The target is a GNAT family N-acetyltransferase: MMEILQGNNKFYVGNEASPDAEITFQPSGDAIVIDHTYTDPKLRGQGIAKQLVERAVDYAREHNLKIVPLCPYARVVMERDPEMQSLIK

The starting design is a 63-residue helical minibinder: ISPQQDIDARKLARVYLPNFRGDPAAGLRRLQRKHRNARDNGDPAAGFEARTIEVYRRLVAAQ

Predicted complex (target, then binder):
Amino acid sequence: MMEILQGNNKFYVGNEASPDAEITFQPSGDAIVIDHTYTDPKLRGQGIAKQLVERAVDYAREHNLKIVPLCPYARVVMERDPEMQSLIK
Amino acid sequence: ISPQQDIDARKLARVYLPNFRGDPAAGLRRLQRKHRNARDNGDPAAGFEARTIEVYRRLVAAQ
């Protein structure tokens, strides 16, 4: 239902400047460093936080990049899924 | 926080240091905003954010 949009070094839901949910990252050589995830409490339980991690993983695959998950949520999600885990640098 | 979270927090602080070299206070403000948001929303990441701030301040002070 909710559309995930691409911004500058991020994926988000809602308004780009004040998103209802987002994942942000920074380029770092052959990887992206995920440094922040956010989900508005009113969106909890809808799986949006996991969907944002999945979108960042898809982005990394598209660009042949690894991921350094320096956000606890992103690390947990990626480590639990063998296909995502293979991208962790 | 867990041992892995401590490792990740130290790494994140080291990523932020060069990214905000010209304005270390801006880096601190971003980390503090992330911490406040996590704390206010009951997010279990609050401890991780606090640790990142602690390490970042030490790195800035050592410059």

The site spans a stretch of the target's beta sheet, including Gln26, Asp35 and His36, a patch made of Leu70, Pro72 and Arg75, and another at Pro41 and Arg44. The binder's first helix runs from target Arg75 past Leu70 to Asp35 and Gln26. Its second meets Asp35 and His36 and reaches Pro41 and Arg44, and its third rests on Pro72. All structures and binding outcomes here come from a prediction model, with nothing measured at the bench.

The first mutant changes binder glutamine 4 to arginine and lysine 34 to phenylalanine. Gln4 lies against target Arg75, while Lys34 hydrogen-bonds to the target's Asp35 backbone and leans on His36. The bottom line is far poorer predicted binding, with no reliable placement of the binder. Arg4 may repel target Arg75, but the two substitutions cannot be judged separately.

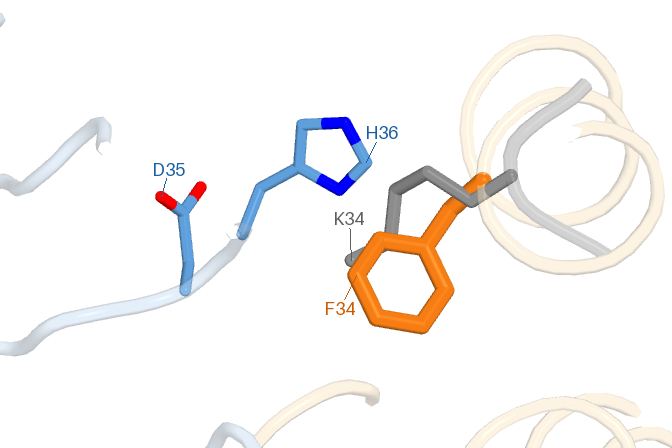
Lysine 34 to phenylalanine, overlaid on the earlier pose, with the old side chain gray, the new one orange, and target Asp35 and His36 blue. Here and below, any dashes link polar atoms that lie close in one sampled model; the text goes by what most predictions agree on, which may be fewer bonds.

Next, lysine 11 goes to glutamate and glycine 22 to arginine. Lys11 touches target Leu70; Gly22 sits in a loop with no lasting contact. With this pair, predicted affinity rises, and the mutant becomes the incumbent, the design on which substitutions are now made. Glu11 still touches Leu70 and Arg22 finds no steady partner, so the contacts explain neither the gain nor which substitution supplies it.

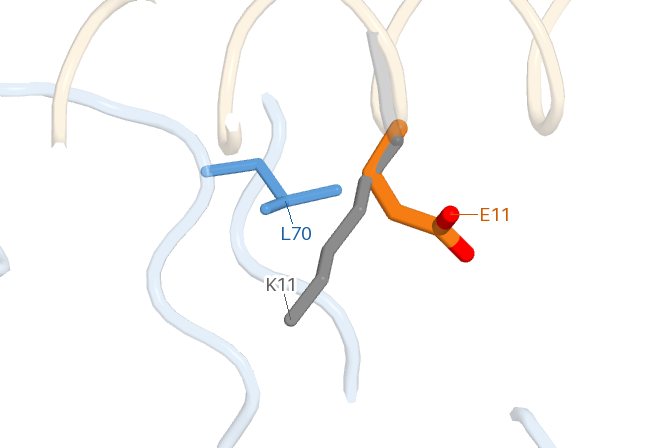
Lysine 11 to glutamate, beside target Leu70.

In the first helix, aspartate 8 becomes leucine and valine 15 threonine. Asp8 rests on target Leu70 and forms a salt bridge with Arg75; Val15 grazes target Gln26 and Leu70. This yields a binder predicted to grip far less firmly than the incumbent. No convincing complex emerges, plausibly because leucine cannot keep the salt bridge, though Thr15 may contribute.

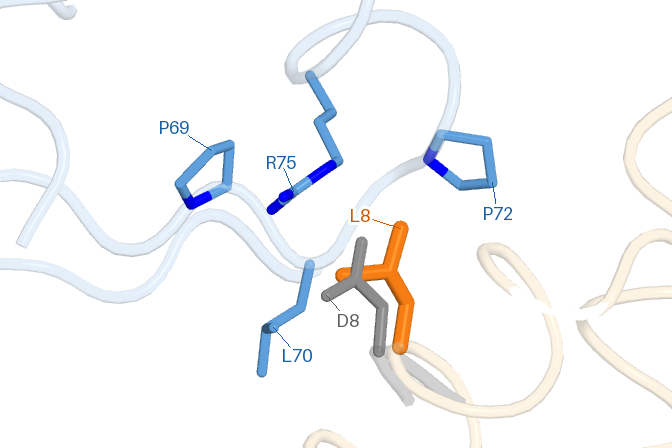
Aspartate 8 to leucine, with target Pro69, Leu70, Pro72 and Arg75.

Glutamine 5 to tyrosine comes with glycine 42 to proline. Gln5 brushes target Pro72, and Gly42, in a loop, brushes target Arg44. Modelled binding is severely impaired, and the binder's position becomes uncertain. Proline may forbid a turn that glycine allows, or the tyrosine may crowd Pro72.

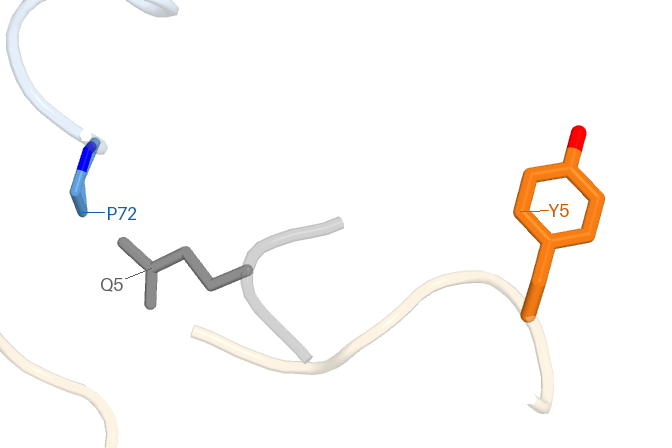
Glutamine 5 to tyrosine, overlaid on the earlier pose near target Pro72.

Glutamate 49 to tyrosine alters a third-helix residue that has no regular contact with the target. The net result is poorer predicted binding. Yet Tyr49 hydrogen-bonds to the target's Asp35 backbone and lies against His36, while binder Asn37 and Ala45 pick up target Tyr38 and Pro72. Binder Lys34 trades its own bond to that backbone for a salt bridge with Asp35, which suggests that lysine and tyrosine compete for one spot.

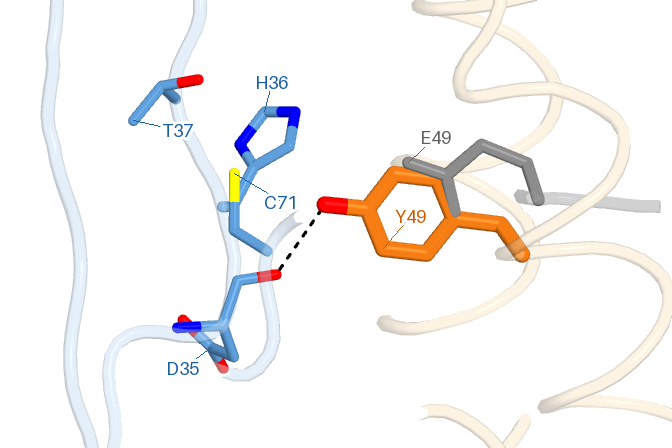
Glutamate 49 to tyrosine, with target Asp35, His36, Thr37 and Cys71.

Leucine 12 to valine is paired with lysine 34 to glutamine. Leu12 sits against target Asp35 and Leu70, and Lys34 holds the Asp35 backbone and His36. With these substitutions, computed affinity falls sharply. The binder shifts: Val12 keeps the same neighbours, Gln34 stays on His36 but bonds to target Thr24, and the first helix gains contacts on the sheet while Gln4 leaves target Arg75. The shorter side chains may seat the helices less well.

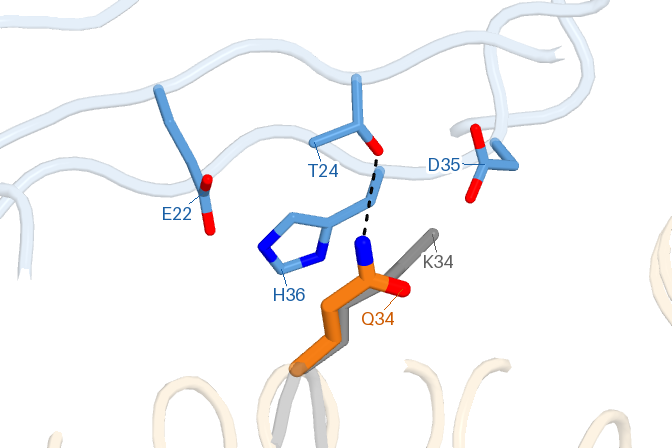
Lysine 34 to glutamine near target Glu22, Thr24, Asp35 and His36, with the old binder overlaid on the new pose.

Aspartate 43 to serine changes a loop residue that only skims target Arg44. It gives a binder expected to hold far less firmly, with no dependable docking. So faint a contact hardly explains this; perhaps the aspartate stabilizes the start of the binder's third helix.

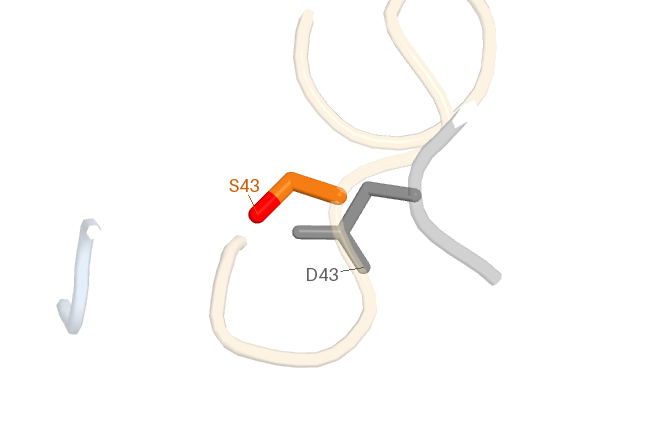
Aspartate 43 to serine, with no target residue near enough to draw.

Arginine 30 to lysine keeps the charge at a second-helix position that, in the incumbent, lightly touches target Thr24 and Asp35. Predicted binding is essentially preserved, and the incumbent stays. Lys30 has no persistent contact, so the arginine probably contributes little in this pose.

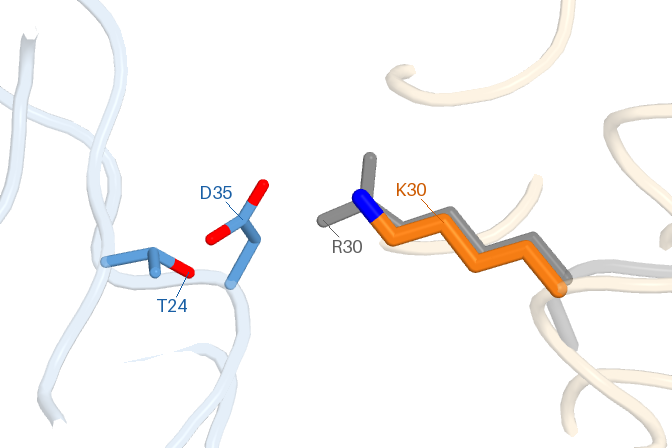
Arginine 30 to lysine, with target Thr24 and Asp35.

Glutamate 11 to aspartate shortens a side chain lying against target Leu70. The upshot is improved predicted binding, and this mutant takes over as incumbent. Asp11 keeps the same contact, leaving the cause unclear. The position may prefer a compact acid, given that target Arg75 lies in the same patch.

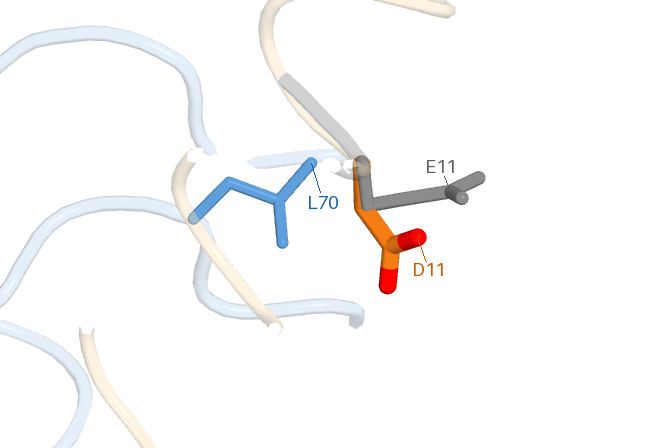
Glutamate 11 to aspartate, beside target Leu70.

Alanine 45 to arginine puts a long side chain where the third helix just reaches target Pro72. With it, predicted affinity drops steeply. Arg45 presses on Pro72 and bonds to the backbone and side chain of target Thr37, and the first helix gains contacts too. However, binder Asn41 loses target Pro41 and Arg44, so the added bulk probably pries away something more valuable.

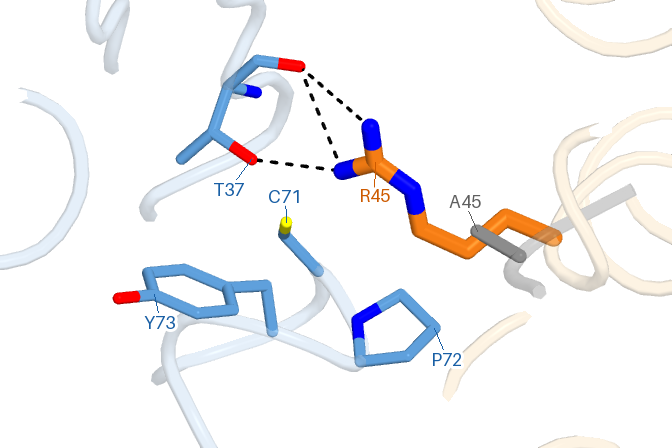
Alanine 45 to arginine, with target Thr37, Cys71, Pro72 and Tyr73.

Asparagine 41 to aspartate swaps an amide for an acid at the end of the second helix. Asn41 rests on target Pro41 and bonds through its own backbone to target Arg44. The resulting binder is predicted to grip much more weakly and has no well-defined pose. Since the shape hardly changes, the site likely needs a neutral group or a hydrogen-bond donor, despite the nearby arginine.

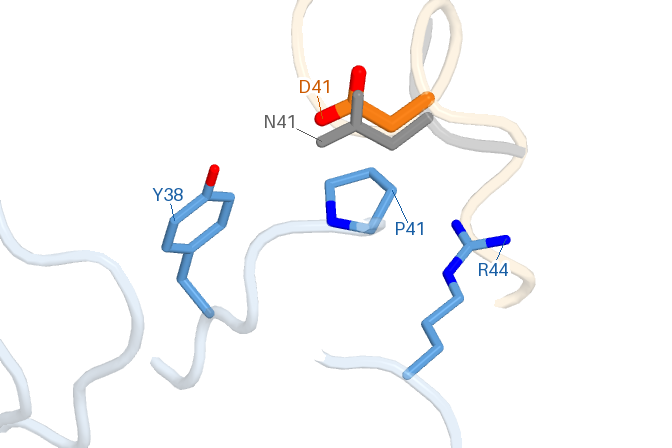
Asparagine 41 to aspartate, overlaid on the earlier pose near target Tyr38, Pro41 and Arg44.

Another mutant takes leucine 12 to tyrosine and asparagine 41 to valine. Leu12 contacts target Asp35 and Leu70, and Asn41 target Pro41 and Arg44. Computed binding is badly impaired, and the model cannot place the binder with confidence. The ring may be too large, or valine a poor replacement for the amide, or both.

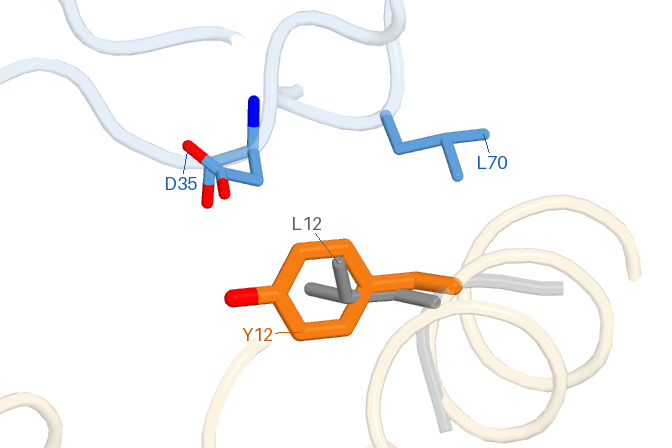
Leucine 12 to tyrosine, overlaid on the earlier pose near target Asp35 and Leu70.

Aspartate 8 to valine is combined with asparagine 19 to leucine. Asp8 touches target Leu70 and pairs with Arg75, while Asn19 hydrogen-bonds to target Gln26. The verdict is far poorer predicted binding, without a trustworthy pose. Neither new side chain can make those polar interactions, so the first helix may loosen at either end.

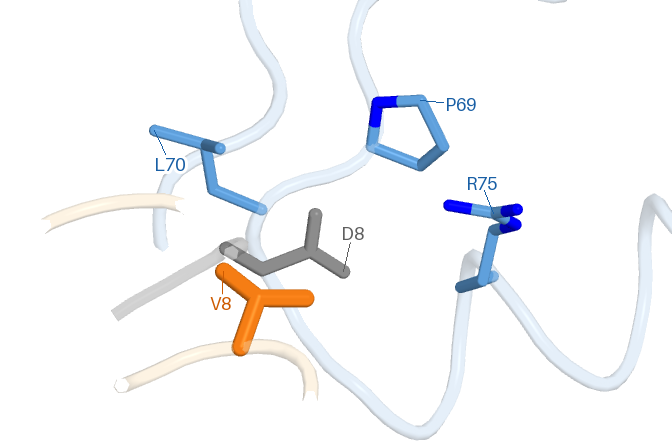
Aspartate 8 to valine, with target Pro69, Leu70 and Arg75.

Phenylalanine 48 to alanine removes the third-helix ring that lies on target Pro72. With this substitution, expected affinity plunges and no clear binding mode remains. Aromatic rings stack well against proline, and a methyl group presumably cannot cover that surface.

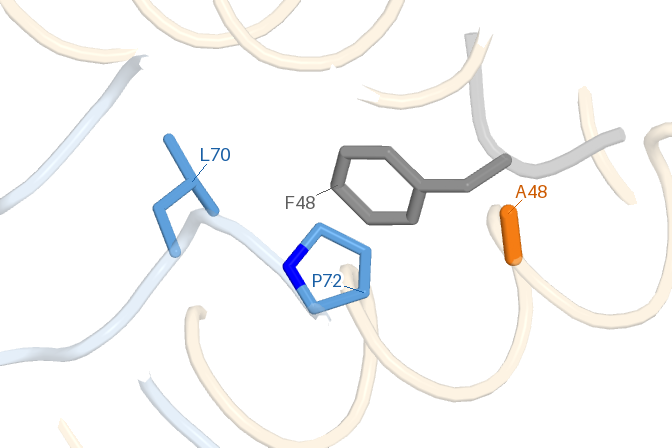
Phenylalanine 48 to alanine, with target Leu70 and Pro72.

Glutamine 4 to lysine accompanies asparagine 41 to serine. Gln4 lies along target Arg75, and Asn41 meets target Pro41 and Arg44. Together they yield a binder modelled to hold far less firmly, its placement unresolved. Lysine may repel Arg75, and serine may be too short to do the asparagine's job.

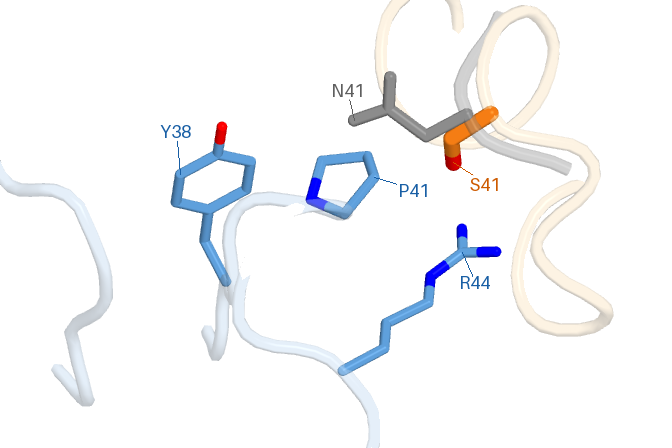
Asparagine 41 to serine, overlaid on the earlier pose near target Tyr38, Pro41 and Arg44.

Asparagine 19 to tyrosine replaces the first-helix amide bonded to target Gln26. Predicted binding is greatly impaired. Tyr19 makes no stable contact, suggesting that the large ring cannot put its hydroxyl where the small amide bonded.

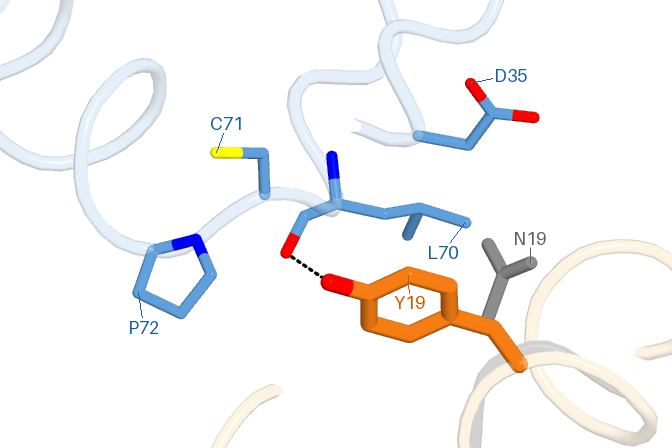
Asparagine 19 to tyrosine, with target Asp35, Leu70, Cys71 and Pro72 and the old binder overlaid on the new pose.

Lysine 34 to phenylalanine now joins glutamate 49 to tyrosine. Lys34 engages the target's Asp35 backbone and His36, while Glu49 has no steady partner there. The bottom line is much better predicted binding, making this the incumbent. Phe34 lies against Asp35 and His36, and Tyr49 takes the backbone hydrogen bond and also touches His36. The binder shifts, bringing Val15 onto target Val33, and Tyr16 onto target Gln26 and into a hydrogen bond with Asp35. Tyr49 was unfavorable alongside lysine, so phenylalanine probably helps by vacating the backbone site while adding packing, although it is never tested alone.

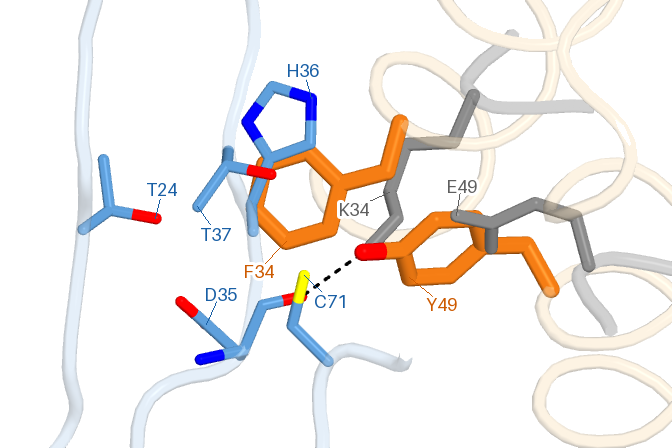
Lysine 34 to phenylalanine and glutamate 49 to tyrosine, with target Thr24, Asp35, His36, Thr37 and Cys71.

Tyrosine 16 goes to phenylalanine and phenylalanine 34 to tryptophan. Tyr16 contacts target Gln26 and Asp35, bonding to the latter, and Phe34 covers Asp35 and His36. With both changes, modelled affinity falls a long way. Trp34 keeps its neighbours, but Phe16 scarcely reaches the target, and binder Val15, Asn19 and Phe20 lose target Val33, the Pro27 backbone and Gln26, respectively. Either the missing hydroxyl or the larger ring could lift the first helix off the sheet.

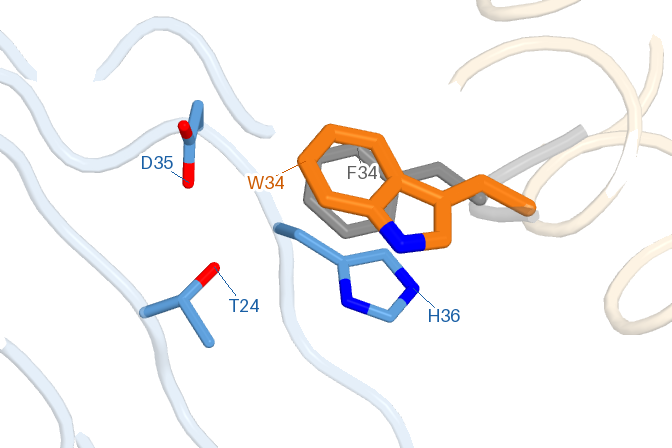
Phenylalanine 34 to tryptophan, with target Thr24, Asp35 and His36.

Arginine 33 to lysine changes a second-helix residue salt-bridged to target Glu22. It yields a binder predicted to grip about as firmly as the incumbent, which is retained. Lys33 keeps no regular contact, so that bridge appears dispensable.

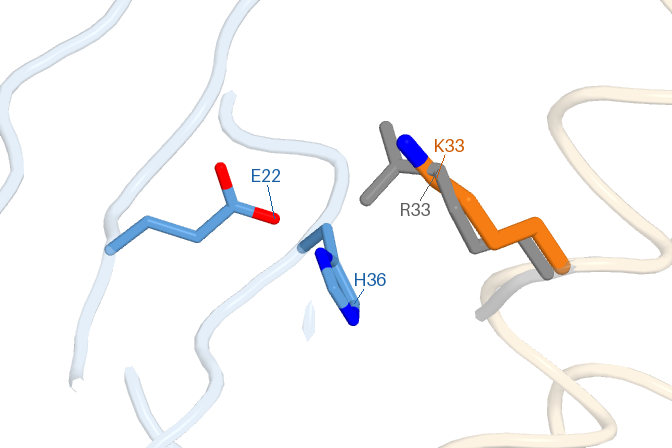
Arginine 33 to lysine, with target Glu22 and His36.

The best design overall, predicted to bind far better than the start, carries Asp11, Arg22, Phe34 and Tyr49: ISPQQDIDARDLARVYLPNFRRDPAAGLRRLQRFHRNARDNGDPAAGFYARTIEVYRRLVAAQ

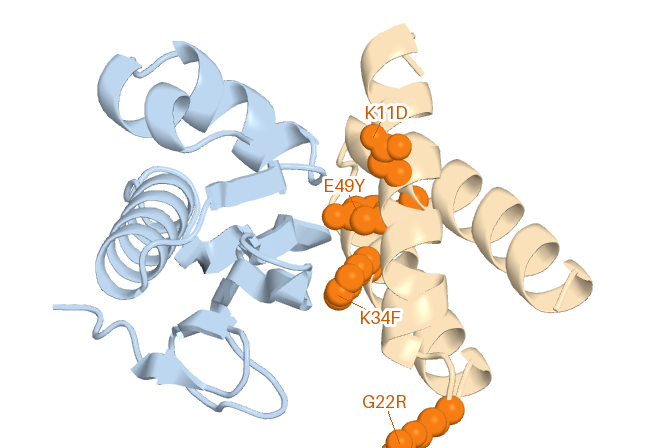
The final complex, with the target pale blue, the binder pale orange and the side chains that differ from the start as orange spheres.

The predictions favor a binder that surrounds target Asp35 and His36 with aromatic side chains: phenylalanine at 34 for packing, together with tyrosine at 49 for the backbone hydrogen bond. They also favor a ring at 48 over target Pro72, and small neutral amides at 19, facing target Gln26, and at 41, which in the final complex meets target Pro41, Arg44 and the Thr39 backbone. Aspartate is the best residue tried at 11, beside target Leu70. Binder Asp8, paired with target Arg75, looks worth keeping, as do Leu12 and Tyr16 against target Asp35, although that evidence comes only from double mutants. Binder positions 30 and 33 each tolerate lysine.

The predictions argue against arginine at binder position 45, serine in place of the loop's Asp43, and Tyr49 while Lys34 remains. Less certainly, they disfavor a positive charge at 4 beside target Arg75, proline at 42 and tryptophan at 34. They also warn against adding contacts at the expense of existing ones, especially the hold of binder Asn41 on target Pro41 and Arg44.